User: The target is an Ig-like domain-containing protein, or possibly one domain of it: MKRPVLLALALASPLLGGCRFNFVPLIPPATSVTLPTRITQAELKRAGEELRLSVTLDGRLEPGYLTVHWFDGSRDLGTDSVFLDAAKRTAELTLPAPAPGAYRAVLSFGGTVLRQVELYEVKP

The starting antibody Fv, numbered sequentially along each chain, is: VH: QVQLQQPGAEVVKPGASVRLSCKASGYTYDYHKDNWVKQRPGQGLEWIGNIFDFFDAINHNEKFKSKATLTADTSSSTAYMQLSSLTSDDSAVYYCARLDLDINFLKYWGQGTTLTVSS VL: DVQMTQSPASLSVSVGETVTITCRASENVYRWRAWYQQKQGKSPQLLVYARDDQAAGVPSRFSGSGSGTQYSLKINSLQSEDFGSYYCQHSLMSLPTFGSGTKLEIK

Predicted starting complex, target first:
């Protein structure tokens, strides 16, 4: 007793006669694949009494705001925004920071957090 | 399109505590930073504190650090401020204001809750 | 703490006049500064922020200026709907402070 069934489903099918593929277009419709927005470079470094953040985005970039949330440890230091679009994909922002600290810059675009950049300045 | 809803009035007795609420709608960011502002009758604006819910970061005006406790419920998009040990000096209008994260300033304001502390 | 001094405390002016309100901070507040309008019985509304950008829907007669520790709000050709109170604000280090306010009244 056999119940071969299932599997075979293979489409093997025989299908049919193989005619099936004779009418399928050889070239599929063009599919637009746009890479998601992502940060390709982000660097936070000290320059004297300020911190400098450099950011570059790649992928699909609808016009929108790059937002930076600044921290020293758990202390919220404030927020900045820069408008970016396909023609302007880079930003440089500065933060007054005369004292060493455990600095973090949390980066978001269009309301979505993308990355955190850190600069821990702890020393003897 | 963003709206902050606050109860219109609260009446409480001296020595009690009260929790004021601020419910947001139409806000599209995944997180929010909310500020609380006091205004006594005929007086100016006085900042109380803020809370950045994603990071659990809270700042207070030192004047209010022991008076006000700030919390947030991200799932309901609601901010709260509890005022303790109420006196007549706490009678005021209390505004909530939410940061517009595209411009990073207080663009969205509630209509305020009028708190009256009386017996 | 950054202290804010706002002047004048009040102005009595006529429609069509130009007014300037000034705010002085005890230290540089950089771009973390703003101006708000509050009409009687209403919530404050943002007018000008950061590097003197206008908030959406704010008439062009409102303009900001200044740098460092002193900045100003100018209202050109004052309209009847402009009467009310005006507040400067800094938010340096995520610690907002409002100025004492300027009450703008009809002469």
């Amino acid at each position: 007793m056999k119940r071969p069934v299932l599997l075979a489903l293979a489409l093997a099918s025989p299908l049919l006669g193989g005619c099936r593929f004779n009418f399928v277009p050889l070239i599929p419709p063009a599919t637009s694949v746009t890479l998601p927005t992502r940060i390709t470079q982000a660097e936070l470094k000290r320059a004297g009494e300020e911190l400098r953040l450099s950011v570059t985005l790649d992928g699909r970039l609808e016009p929108g705001y790059l937002t930076v949330h600044w921290f020293d440890g758990s202390r919220d230091l404030g927020t900045d925004s820069v408008f970016l679009d396909a023609a302007k994909r880079t930003a440089e922002l500065t933060l007054p920071a005369p004292a060493p600290g455990a600095y973090r810059a949390v980066l978001s675009f269009g309301g979505t957090v993308l990355r955190q950049v850190e600069l821990y300045e702890v020393k003897p | 399109q963003v709206q902050l809803q606050q109860p219109g009035a609260e009446v409480v007795k001296p020595g009690a505590s009260v929790r004021l609420s601020c419910k947001a709608s139409g806000y599209t960011y995944d997180y929010h930073k909310d500020n609380w502002v006091k205004q006594r009758p005929g007086q100016g604006l006085e900042w109380i504190g803020n809370i950045f819910d994603f990071f659990d970061a809270i700042n207070h005006n030192e004047k209010f650090k022991s008076k006000a406790t700030l919390t947030a419920d991200t799932s309901s998009s609601t901010a709260y401020m509890q005022l303790s040990s109420l006196t007549s000096d706490d009678s005021a209008v209390y505004y909530c204001a939410r940061l517009d994260l595209d411009i990073n300033f207080l663009k969205y304001w509630g209509q305020g809750t009028t708190l009256t502390v009386s017996s | 703490d950054v202290q804010m001094t706002q002047s004048p405390a009040s102005l009595s002016v006529s429609v069509g006049e130009t007014v300037t309100i000034t705010c002085r901070a005890s230290e540089n507040v950089y771009r973390w500064r703003a101006w708000y309008q509050q009409k009687q019985g209403k919530s404050p509304q943002l007018l000008v922020y950061a590097r003197d950008d206008q908030a959406a829907g704010v008439p062009s007669r409102f303009s900001g200026s200044g740098s460092g520790t002193q900045y100003s709000l100018k209202i050109n050709s004052l309209q009847s709907e402009d009467f009310g109170s005006y507040y400067c604000q800094h938010s340096l280090m995520s610690l907002p402070t409002f100025g004492s306010g300027t009450k703008l009244e009809i002469k």

Expert: All structures and binding effects here are computed predictions, not laboratory measurements.

User: Is heavy-chain Y29D + D30E with light-chain R31V worse at binding than the starting design?

Expert: Yes, it is predicted to be far worse, with no reliable pose. In the parent, heavy-chain Y29 rests against target G110 and G111, while D30 grazes target G111 and T112. Light-chain R31 forms a salt bridge with target D80 and a hydrogen bond to target T94's backbone. Valine can make neither, though the three mutations' effects cannot be separated here.

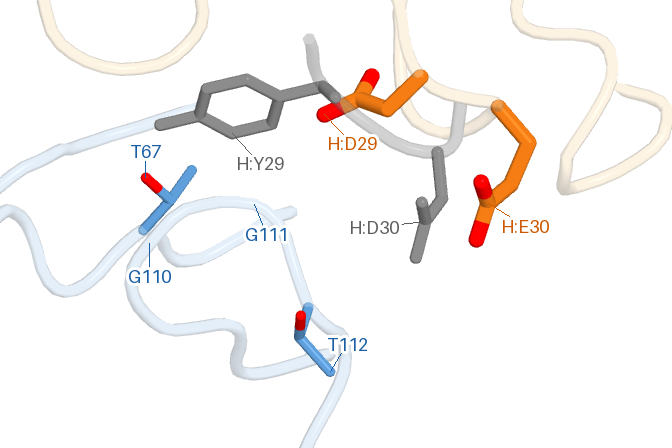
Heavy-chain Y29D + D30E overlaid on the parent's pose near target G110, G111 and T112, with old side chains gray, new ones orange and target residues blue. Dashes in these pictures mark polar contacts in a single prediction; the discussion ignores those that don't recur across predictions.

User: Does the antibody bind better with heavy-chain Y29F + N104Q and light-chain Y30K?

Expert: No, predicted binding is much worse, and the pose is uncertain. The parent's heavy-chain N104 lies against target T79 and D80, hydrogen bonding to the D80 backbone and S81. Glutamine lengthens that side chain, heavy-chain Y29 loses its hydroxyl, and lysine replaces the light-chain ring resting on target P96. Any of these could contribute.

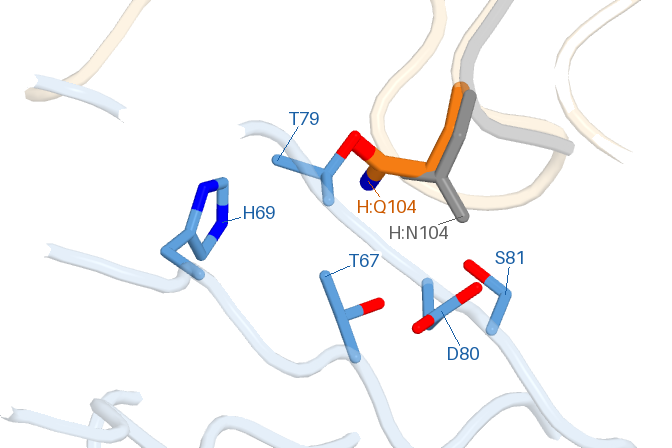
Heavy-chain N104Q near target T79, D80 and S81.

User: Does heavy-chain N104I give better affinity than the parent has?

Expert: Yes, far better predicted affinity, so this becomes the parent. In CDR-H3, isoleucine still sits against target T79 and D80 but gives up asparagine's hydrogen bonds, and heavy-chain L101 loses its backbone bond to target S81. Meanwhile, heavy-chain D30 gains contact with target G111 and a hydrogen bond to T112, and heavy-chain Y31 settles against target S108. A branched, nonpolar side chain may suit this strand surface and let CDR-H1 seat more closely.

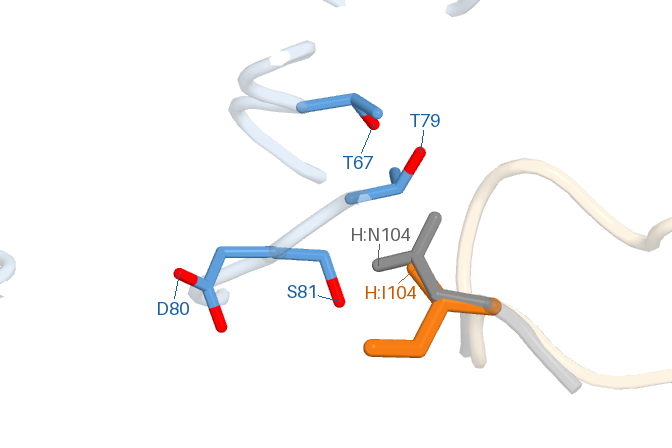
Heavy-chain N104I beside target T79, D80 and S81.

User: Would light-chain M93A make the binder better?

Expert: Probably not; it looks unchanged, so the parent stays. Methionine in CDR-L3 leans on target L77, whereas alanine only brushes target D76, L77 and G78. Light-chain S94 also loses its hydrogen bond to target G78's backbone. Those contacts appear dispensable.

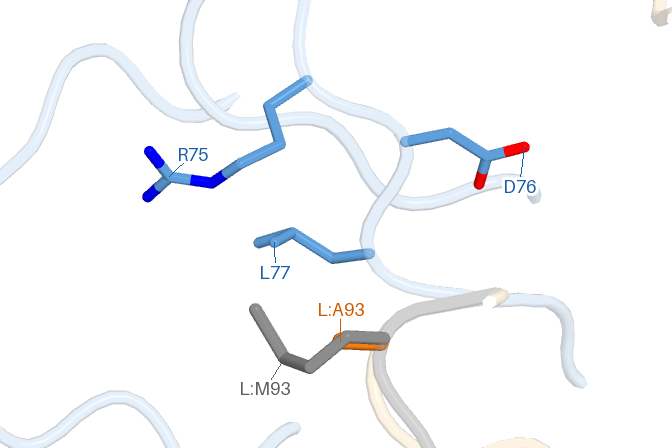
Light-chain M93A near target D76 and L77.

User: Quick sanity check on heavy-chain I103K: gain, loss, or wash?

Expert: A large predicted loss. Isoleucine only skims target S81. Lysine reaches target Y65, and heavy-chain I104 gains contact with target S81, but heavy-chain D30 and Y31 both stop packing against target G111. The charged side chain may shift the antibody at CDR-H1's expense.

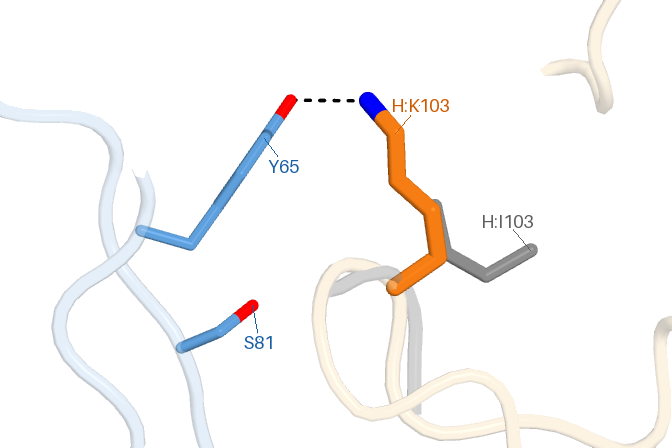
Heavy-chain I103K near target Y65 and S81.

User: Is heavy-chain K33I + L99R with light-chain L92K a worse binder than the parent?

Expert: Yes, much worse in the prediction, which finds no dependable pose. Isoleucine cannot maintain heavy-chain K33's salt bridge with target D76. Neither leucine touches the target consistently, but charging them might disturb the loops. No single cause is isolated.

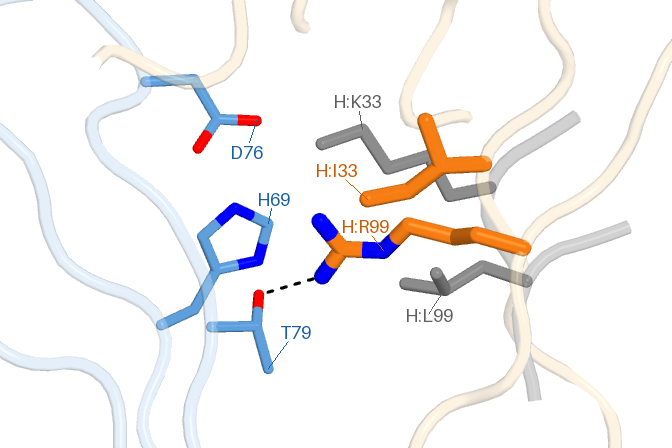
Heavy-chain L99R + K33I near target H69, D76 and T79.

User: Does binding improve with heavy-chain F52Y + D53N + I104P?

Expert: No, it is predicted to be far worse, without a trustworthy pose. In the parent, heavy-chain F52 contacts target H69, heavy-chain D53 has no lasting partner, and heavy-chain I104 covers target T79 and D80. Proline could distort CDR-H3, or the added hydroxyl could crowd target H69.

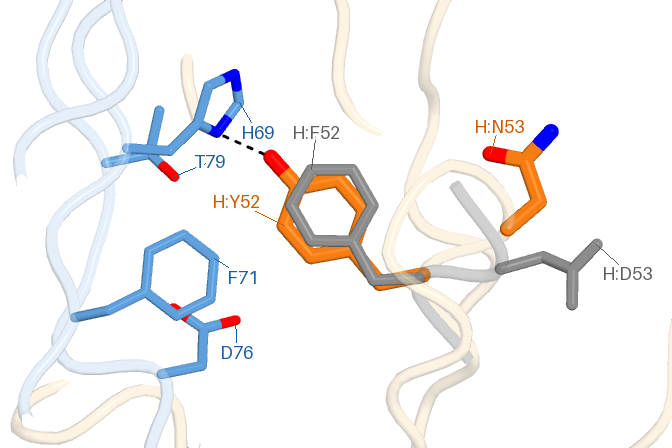
Heavy-chain F52Y + D53N near target H69, F71 and D76.

User: Does heavy-chain Y31N give better affinity?

Expert: No, poorer predicted affinity. This CDR-H1 tyrosine hydrogen bonds to target H69 and S108 and lies against both, plus G111 and V113. The shorter asparagine hardly reaches them. Neighboring heavy-chain D30 also loses its hold on target G111 and T112, suggesting that the ring steadies the loop.

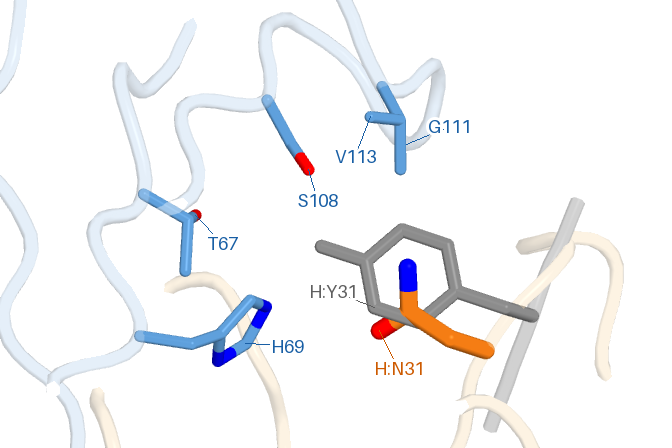
Heavy-chain Y31N among target H69, S108, G111 and V113.

User: Would heavy-chain Y29F + D53Y + D56H make the binder better?

Expert: Probably not; it looks far worse. Heavy-chain F29 lacks tyrosine's steady contact with target G110 and G111, and positions 53 and 56 make no lasting contact before or after. Heavy-chain D30 lets go of target G111 and T112. A new hydrogen bond from heavy-chain K33 to target T79 and contact between light-chain S94 and target L77 apparently cannot compensate. Which mutation loosens CDR-H1 is unresolved.

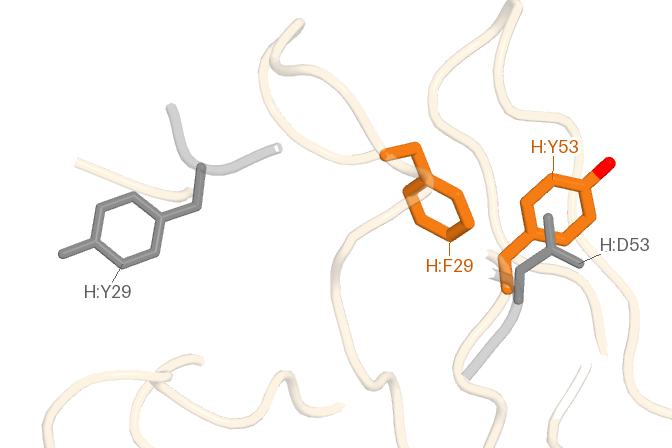
Heavy-chain Y29F + D53Y, with the parent overlaid on the new pose and no target residue near enough to draw.

User: Heavy-chain A57I with light-chain D53N + P96F: gain, loss, or wash?

Expert: A predicted gain, and all three carry forward into the parent. Heavy-chain A57 has no steady partner, but isoleucine reaches target F71, a natural match for a nonpolar side chain. Nearby in CDR-H2, heavy-chain N59 gains a hydrogen bond to target D76. Neither light-chain position contacts the target consistently before or after. The new packing is a plausible explanation, though indirect light-chain effects could also contribute.

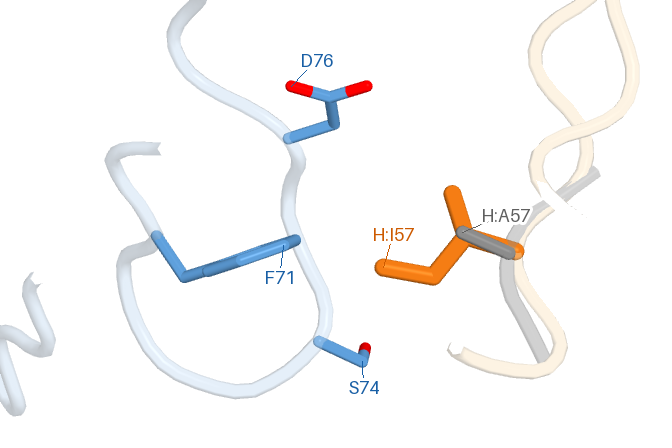
Heavy-chain A57I near target F71, S74 and D76.

User: Is the heavy-chain L101E variant worse at binding than this parent?

Expert: Yes, it is predicted to be worse. Glutamate keeps leucine's backbone hydrogen bond to target T67 and adds a bond to target H69. However, heavy-chain Y31 loses its bonds to target H69 and S108, and heavy-chain D30 loses its bond to target T112. A polar group here may disrupt CDR-H1's network.

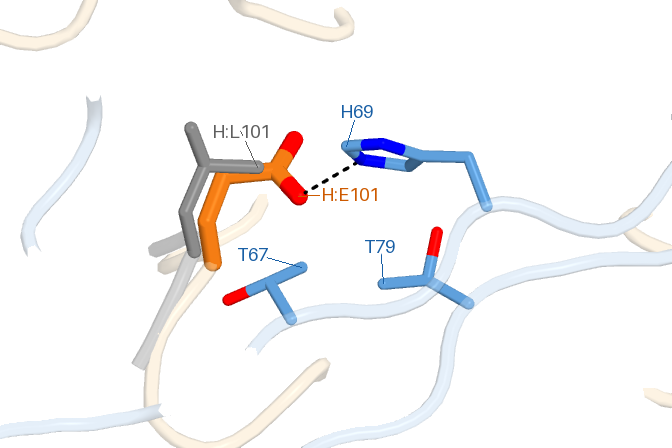
Heavy-chain L101E near target T67 and H69.

User: Does the antibody bind better with heavy-chain Y29D alone?

Expert: No, predicted binding is far worse. Tyrosine covers target G110 and G111, whereas aspartate just grazes G111. Heavy-chain D30 loses its hydrogen bonds to target G111 and T112, and heavy-chain Y31 its bond to target S108. Glycines expose flat backbone that probably suits a broad ring better than a small, charged group.

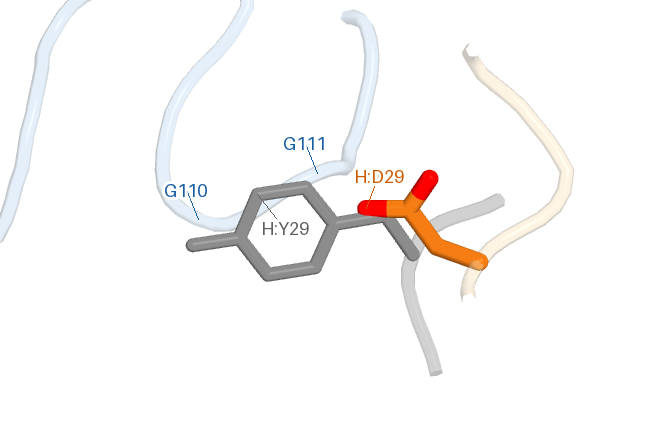
Heavy-chain Y29D beside target G110 and G111.

User: Does heavy-chain L101N give better affinity?

Expert: No, much poorer predicted affinity. The backbone bond to target T67 survives, but heavy-chain Y31 again loses its bond to target H69. Heavy-chain D30 trades its bond to target T112 for one to target V113's backbone. Both polar replacements unsettle CDR-H1, though the contacts do not explain why asparagine costs more.

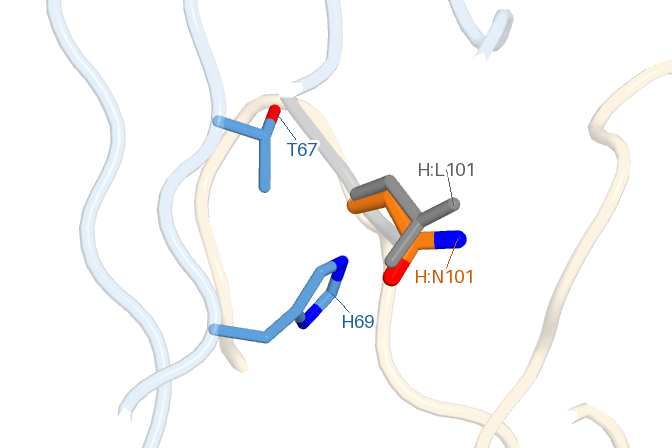
Heavy-chain L101N near target T67 and H69.

User: Would heavy-chain D30Y + N59K with light-chain S94H help?

Expert: Probably not; it looks far worse, with no clear pose. All three original residues make hydrogen bonds: heavy-chain D30 to target G111 and T112, heavy-chain N59 to target D76, and light-chain S94 to target D76 and the G78 backbone. Larger side chains may not fit these spots.

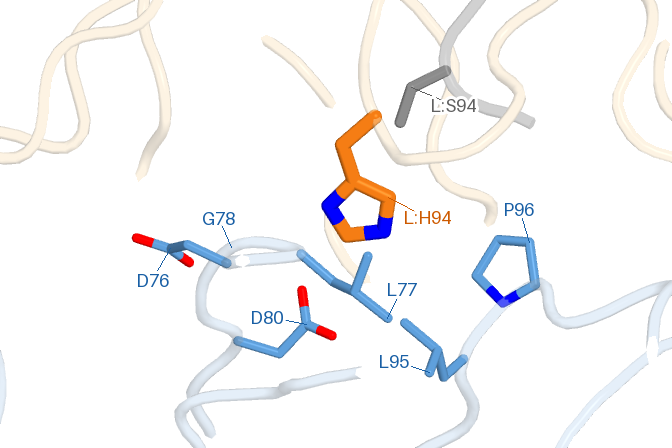
Light-chain S94H near target D76, L77 and G78.

User: Heavy-chain F52W + F54R with light-chain S94R: gain, loss, or wash?

Expert: A large predicted loss, again without a reliable pose. The parent's heavy-chain F52 and F54 rest on target H69 and V113, respectively. Tryptophan adds bulk, while arginine puts charge beside a nonpolar valine. Light-chain R94 could in principle pair with target D76, but may be too long for serine's niche. Their individual effects remain unknown.

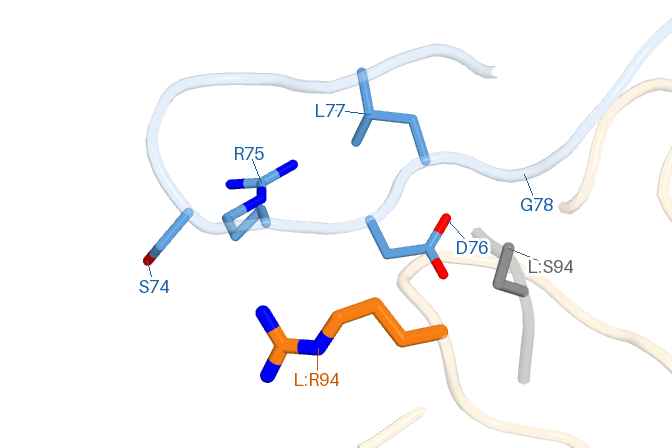
Light-chain S94R near target D76, L77 and G78.

User: Which design comes out ahead?

Expert: The one carrying heavy-chain A57I + N104I and light-chain D53N + P96F. It has a confidently modelled interface and far better predicted binding than the start: VH: QVQLQQPGAEVVKPGASVRLSCKASGYTYDYHKDNWVKQRPGQGLEWIGNIFDFFDIINHNEKFKSKATLTADTSSSTAYMQLSSLTSDDSAVYYCARLDLDIIFLKYWGQGTTLTVSS VL: DVQMTQSPASLSVSVGETVTITCRASENVYRWRAWYQQKQGKSPQLLVYARDNQAAGVPSRFSGSGSGTQYSLKINSLQSEDFGSYYCQHSLMSLFTFGSGTKLEIK

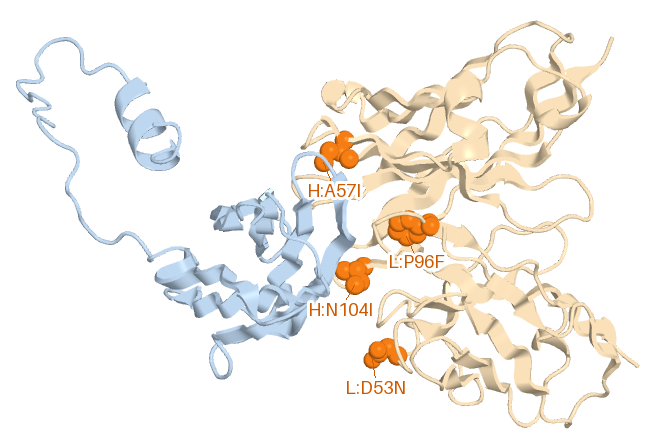
The final complex, with the target pale blue, the antibody pale orange and side chains that differ from the start as orange spheres.

User: What does this target want from a binder?

Expert: The predictions favor heavy-chain tyrosines at 29, over target G110 and G111, and at 31, against target H69 and S108, with heavy-chain D30 hydrogen bonding between them. They also favor nonpolar CDR-H3 side chains: L101, I103 and especially I104 against target T79 and D80.

The preferred design sets heavy-chain F52, F54, F55 and I57 against target H69, V113, V106 and F71, and light-chain Y30 and W32 against target P96. Target D76 pairs with heavy-chain K33 and N59 and light-chain S94, and target D80 with light-chain R31. These positions are not tested individually, so their requirements are less certain. Light-chain 93 tolerates alanine.

The predictions argue against small polar replacements for the CDR-H1 tyrosines, polar residues at heavy-chain 101, lysine at heavy-chain 103, and new contacts that come at the cost of CDR-H1's grip.